Biochemist: The target is dephospho-CoA kinase from Alphaproteobacteria.

Target sequence: MLIAVCGLAGAGKTTTLEILERLGEGARIYVGSFVTAEVARRGMAATPQNERLVREELRAFGGMAVLAQLAFPTINGIISAGRNALVDAIYCVEEYQFYLERCDRVVRIAVETAKPERERRLAVRALRPLDADALTKRDEFEMSNLGLAGVMAAAEHRIINDGSLDDLERALLRIIDSLRA

Starting minibinder sequence: MKSKKDEIIEDIISFLESLKFYLLEQYSKVLMKSSNDDDDDDDELYELLFFLIRSVHQIQEFLKSILKQ

A model of the two together, with the target as the first chain:
Amino acid sequence: MLIAVCGLAGAGKTTTLEILERLGEGARIYVGSFVTAEVARRGMAATPQNERLVREELRAFGGMAVLAQLAFPTINGIISAGRNALVDAIYCVEEYQFYLERCDRVVRIAVETAKPERERRLAVRALRPLDADALTKRDEFEMSNLGLAGVMAAAEHRIINDGSLDDLERALLRIIDSLRA
Amino acid sequence: MKSKKDEIIEDIISFLESLKFYLLEQYSKVLMKSSNDDDDDDDELYELLFFLIRSVHQIQEFLKSILKQ
């Protein structure tokens, strides 16, 4: 099956899928790798600003599901090998609909974290941190312009990731058990 | 409520979506292969695929705008 995370920057999407992979629940695919590859092909510096620019240009070039379409051969390879594809991430309804048309089972895990905690996590990254105003603008763009709010609201599973890694793992184990039923 | 024109336009949009997906599949193979490859045929293929994908998408968006009228 396809298991995708959805959530705002700093919510813990990567950590969620790392835990699932460690638990043997599938193989991760980072859909943003097609953005970083295009940034590199253009000879641009690998900065968050350039990645955002290229991501928006790819969506204008191929449509709102373009990144899902680019990732799908790899996703299908994982599923055809008998593993779950752990997809990082779904940002819009068009990506979700594209996967539904092509996969037998698609499950979304909405990962939520309070904004002050997301601010702290983004501030300690090795790359350029986002300030509070930039994070607010990014959140608004994703929730409204991409329609991430609707994707998260309709997700089959939801995790509040404001606690420890052990709390997150316990929540994920409950989700895994429900998927096996 | 659908006219015959609207039905034909919707069918064309659907066909173009299938074509765009095929082209994107070929594009992703070229994009992810590239880091150590100096093959001029790959550059030519990339530019062709880029042009075709953009063109198909633009035609789809035009046709969708007709349906909204």

All structures and binding changes here are computed predictions, not laboratory measurements.

What happens to affinity when F50Y is introduced into the binder?

Structural biologist: Predicted affinity rises, and this design becomes the template for further replacements. On the binder's second helix, Tyr50 rests against the target's Phe61 just as phenylalanine did. Nearby, the target's Arg41 trades a hydrogen bond with binder Tyr46 for a salt bridge with binder Asp43, so the benefit may be indirect.

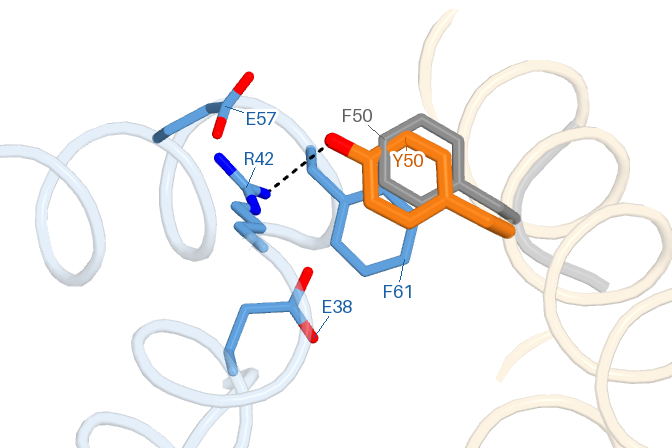
F50Y, with the old side chain in gray, the new one in orange, and target Glu38, Arg42, Glu57 and Phe61 in blue. Only one of the repeated predictions is pictured each time, with dashes for its possible hydrogen bonds; the text goes by what most predictions agree on, which may be fewer bonds.

Biochemist: Say we engineer H57Y into the template. Gain, loss, or no real change in binding?

Structural biologist: No real change is predicted, so His57 stays. This second-helix histidine touches target Phe61 and Gly62, and the larger tyrosine also reaches Ala60 and Gly63. Binder Lys20 gains a hydrogen bond to target Gln69, while binder Phe21 loses touch with target Arg102. Covering more surface does not necessarily help.

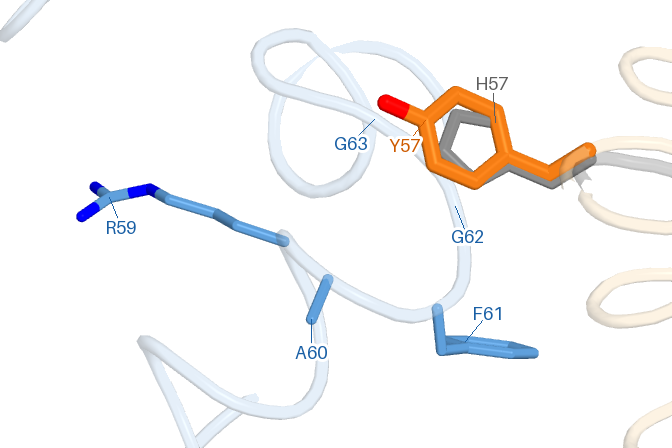
H57Y beside target Ala60, Phe61, Gly62 and Gly63.

Biochemist: Which direction does affinity move with Y50D?

Structural biologist: Sharply downward in the prediction, so we keep Tyr50. Aspartate still touches target Phe61, but a small charged group is probably a poor substitute for a ring there. The salt bridge from binder Asp43 to target Arg41 also disappears, and binder Arg54 ends up near the similarly positive target Arg42. A new hydrogen bond from binder Ser28 to the backbone of target Leu70 does not compensate.

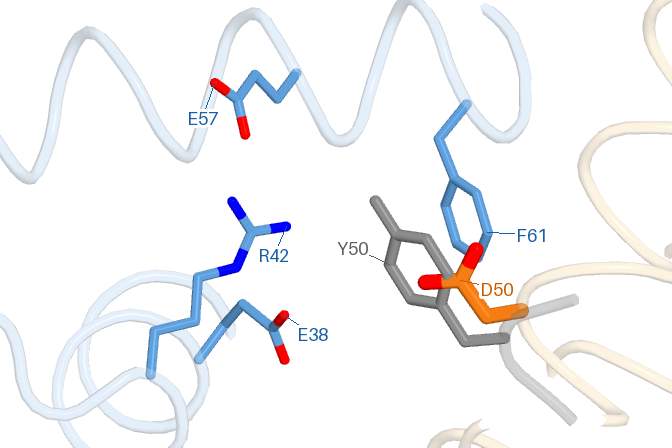
Y50D with target Glu38, Arg42, Glu57 and Phe61.

Biochemist: Judge the L31H variant: does binding drop?

Structural biologist: Yes, predicted binding drops steeply, and Leu31 stays. From the binder's first helix, it nestles against target Phe34, Ala37, Glu38 and Arg41. The histidine design cannot be placed reliably on the target, so I can only infer that a polar ring suits this spot less than a greasy, branched chain.

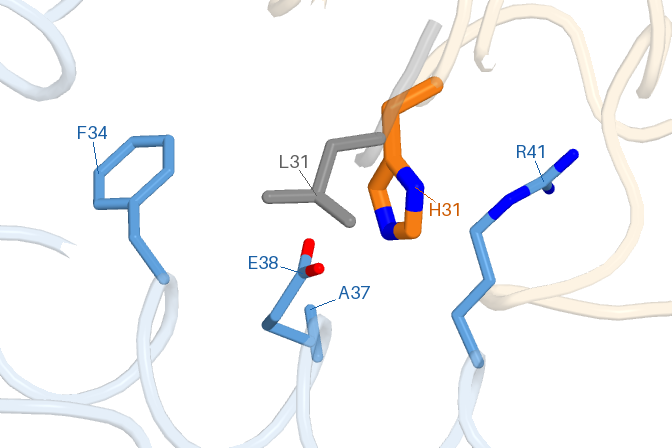
L31H laid onto the template's pose, near target Phe34, Ala37, Glu38 and Arg41.

Biochemist: What happens to affinity with F21K?

Structural biologist: Computed affinity falls a long way, leaving the template unchanged. Phe21, on the binder's first helix, meets target Gln69, Phe72, Phe98 and Arg102. With lysine, no trustworthy arrangement emerges. It plausibly sacrifices hydrophobic packing while bringing a positive charge toward that arginine.

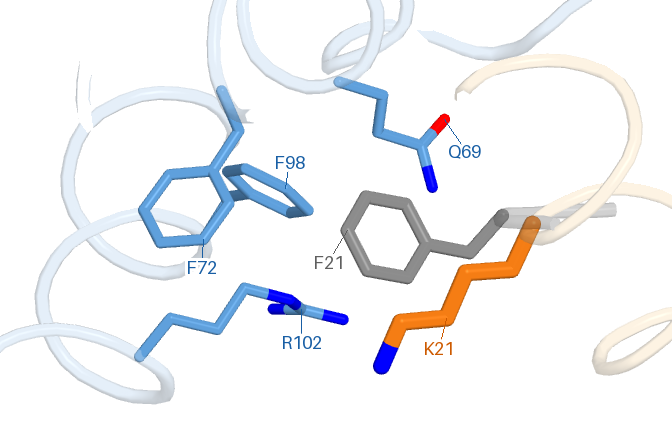
F21K with target Gln69, Phe72, Phe98 and Arg102.

Biochemist: Suppose we put in L24A. Gain, loss, or no real change?

Structural biologist: A large predicted loss, so Leu24 remains. It sits midway along the first helix's binding face, against target Val66, Gln69 and Leu70. The alanine design's placement is uncertain, but a methyl group is probably too short to fill that largely hydrophobic patch.

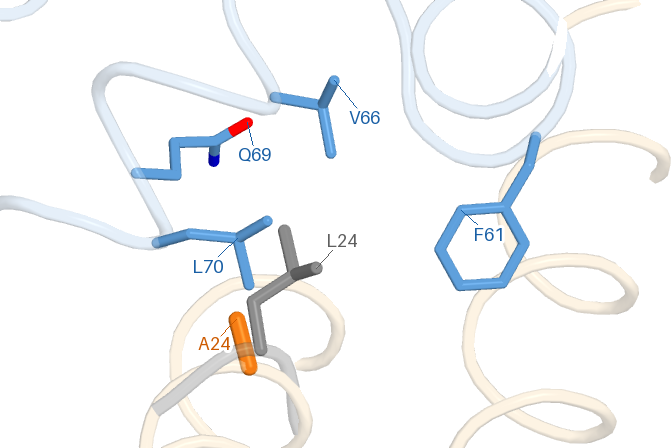
L24A superimposed on the template's pose, with target Phe61, Val66, Gln69 and Leu70.

Biochemist: Which way does affinity move with S28A?

Structural biologist: Upward, by prediction, and Ala28 joins Tyr50 in the template. Serine at this first-helix position touches target Leu70, whereas alanine leans on target Phe34. Both neighbors are nonpolar, so shedding the hydroxyl may help, as may alanine's preference for helices.

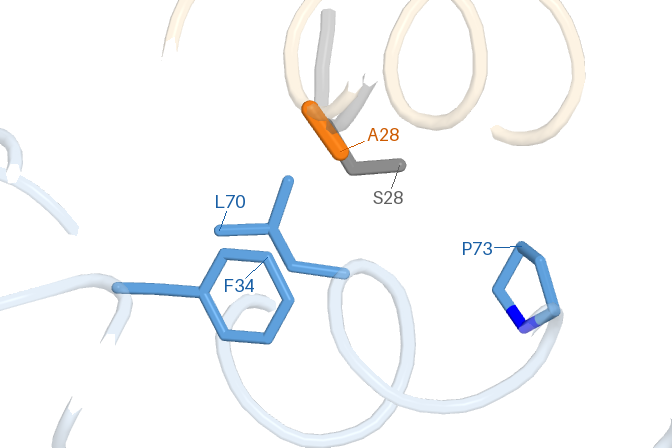
S28A among target Phe34, Leu70 and Pro73.

Biochemist: Consider the D43N variant: does binding drop?

Structural biologist: No, it is predicted to hold steady, and the template keeps Asp43. At this position early in the second helix, the salt bridge to target Arg41 becomes a hydrogen bond. A neutral polar partner seems to serve that arginine about as well as a charged one.

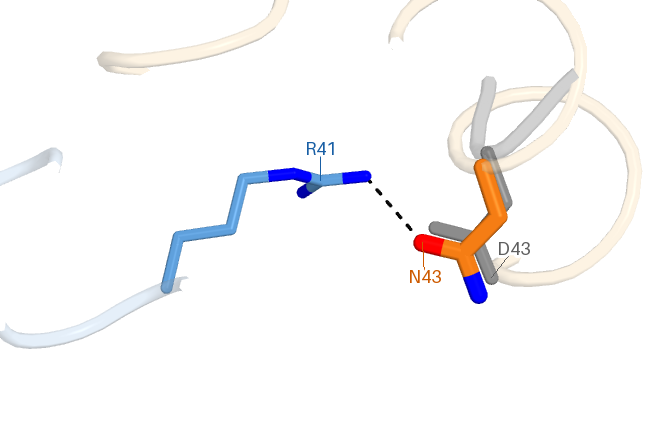
D43N next to target Arg41.

Biochemist: What does introducing S35V do to affinity?

Structural biologist: Modelled affinity stays about level, so the replacement is not kept. Ser35, in the loop between the binder's helices, has no consistent contact with the target. Valine reaches target Ala37, but that small contact apparently adds little.

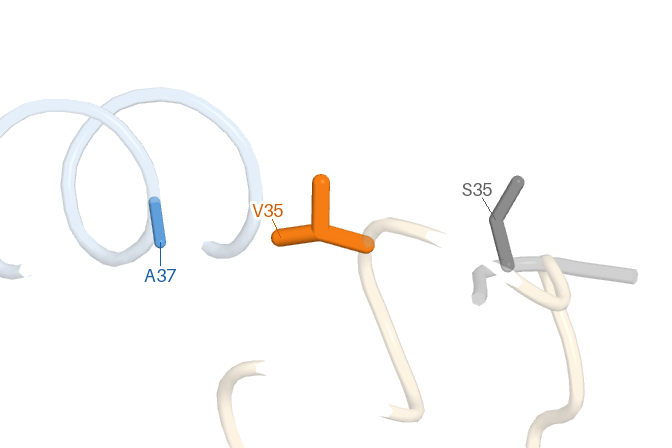
S35V near target Ala37, with the old binder laid onto the new pose.

Biochemist: Say we make Y46A. Gain, loss, or neither?

Structural biologist: A heavy loss in predicted binding, so Tyr46 stays. From the second helix, it hydrogen-bonds to target Glu38 and lies against both Glu38 and Arg41. Alanine keeps only the arginine contact. The binder also loses the Asp43 salt bridge and the contacts of its Tyr27 and Met32 with target Phe61 and Ala37, respectively. Although binder Ala28 now reaches target Leu70, and binder Arg54 target Phe61, the tyrosine seems to support a network that these cannot replace.

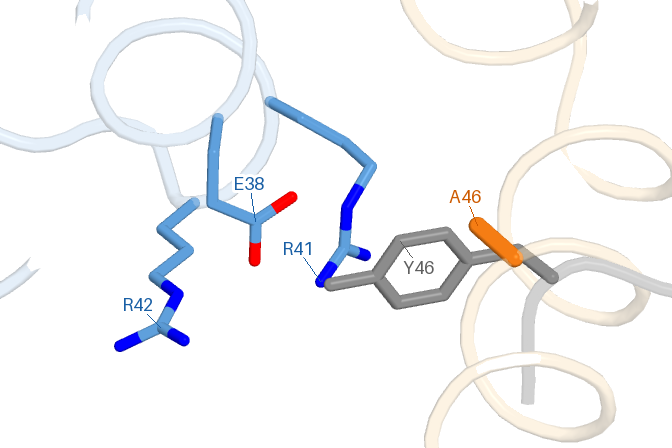
Y46A with target Glu38, Arg41 and Arg42.

Biochemist: Which direction does affinity take with L24A, now that the template carries Ala28?

Structural biologist: Downward in the prediction, though less steeply than before, and Leu24 is retained. Alanine still touches target Gln69 but gives up Val66 and Leu70, supporting the idea that leucine's reach matters. Elsewhere, binder Ala28 and Arg54 pick up target Leu70 and Phe61, respectively, and binder Met32 leaves target Ala37. Ala28 may cushion the loss, since it is the only difference between the two templates.

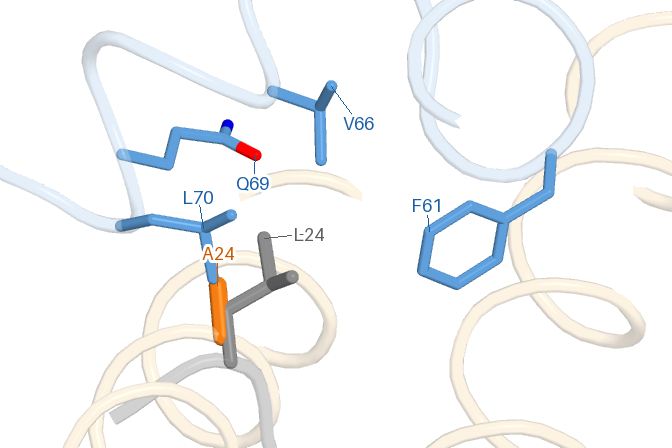
L24A beside target Phe61, Val66, Gln69 and Leu70.

Biochemist: Judge I53Q: does binding drop?

Structural biologist: Yes, computed binding drops greatly, so Ile53 stays. It belongs to the group of second-helix side chains around target Phe61. The glutamine design has no dependable binding arrangement, perhaps because a polar amide makes a poor partner for that ring.

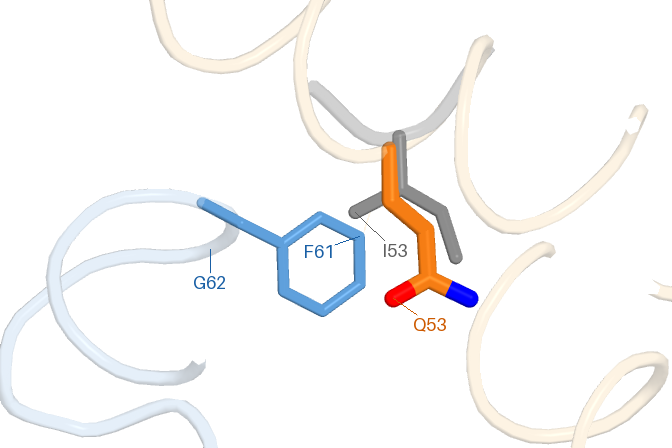
I53Q overlaid on the template's pose, by target Phe61 and Gly62.

Biochemist: And what happens to affinity with I53M?

Structural biologist: It is predicted to fall sharply too, and the template is unchanged. This design also lacks a reliable placement, so its contacts cannot explain the result. Since methionine is hydrophobic, polarity alone cannot account for both losses. Glutamine and methionine are both longer and more flexible than isoleucine, which suggests that its compact, branched shape is what suits target Phe61.

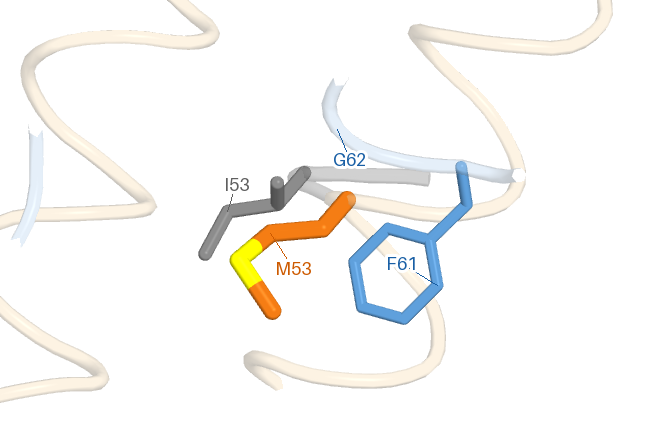
I53M with target Phe61 and Gly62.

Biochemist: Say we engineer in F21L. Gain, loss, or no real change?

Structural biologist: A predicted gain, and Leu21 enters the template. Phenylalanine here touches target Gln69, Phe72 and Phe98, while leucine keeps only Gln69 and Phe98. The contacts alone do not explain the improvement. Leucine may fit more comfortably or favor the helix while keeping the position hydrophobic.

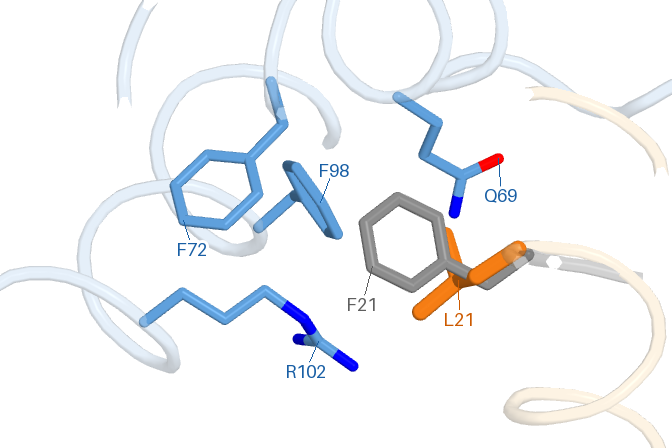
F21L among target Gln69, Phe72, Phe98 and Arg102.

Biochemist: Which way does affinity move with L21H?

Structural biologist: Downward, as modelled, so Leu21 stays. Histidine keeps the contacts with target Gln69 and Phe98, reaches Arg102, and hydrogen-bonds to both Gln69 and Arg102, while binder Met32 loses target Ala37. The new bonds may not repay the cost of stripping water from a polar ring. Together with the lysine result, this points to a nonpolar preference at position 21.

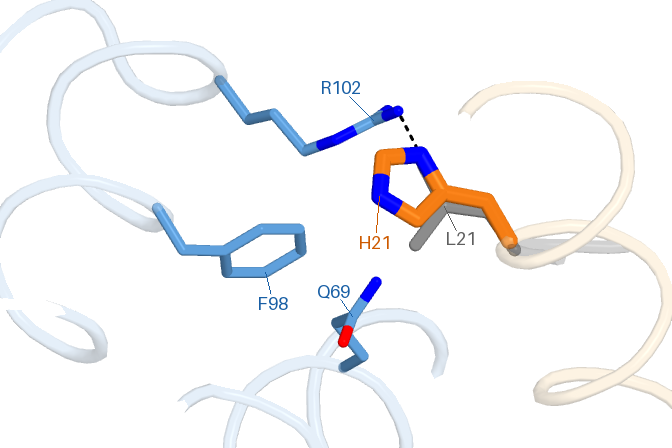
L21H with target Gln69, Phe98 and Arg102.

Biochemist: Which design is best overall?

Structural biologist: The one carrying F50Y, S28A and F21L. It is predicted to bind far better than the starting binder, with a confidently modelled interface.

Its sequence: MKSKKDEIIEDIISFLESLKLYLLEQYAKVLMKSSNDDDDDDDELYELLYFLIRSVHQIQEFLKSILKQ

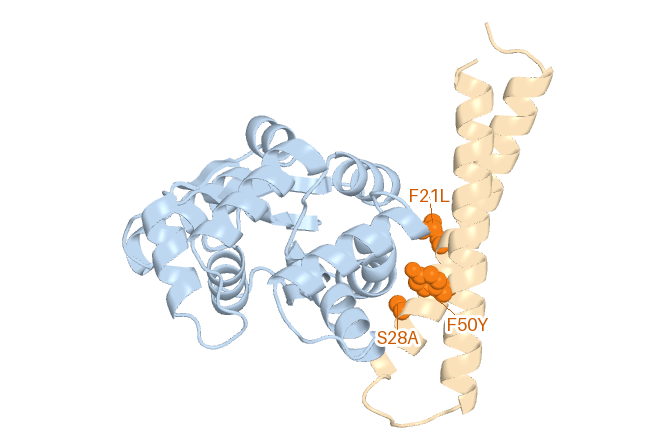
The whole final complex, with the target in pale blue, the binder in pale orange, and the side chains changed by F21L, S28A and F50Y as orange spheres.

Biochemist: So what does this target want from a binder?

Structural biologist: The predictions favor a nonpolar stripe along the binder's first helix: Leu21 against target Gln69 and Phe98, Leu24 reaching target Val66 and Leu70, and a small Ala28 alongside Leu31 at target Phe34. On the second helix, they favor a branched Ile53 and an aromatic Tyr50 against target Phe61, with the binder's Tyr46 engaging target Glu38 and Arg41.

There is more latitude at binder position 43, where aspartate or asparagine can partner that arginine, while the extra contacts from Val35 or Tyr57 bring no clear benefit. The predictions argue against shrinking binder Leu24 or Tyr46 to alanine, putting lysine or histidine at 21, histidine at 31 or aspartate at 50, and exchanging Ile53 for a longer, flexible chain. Well-fitted side chains appear to matter more here than added contacts or hydrogen bonds.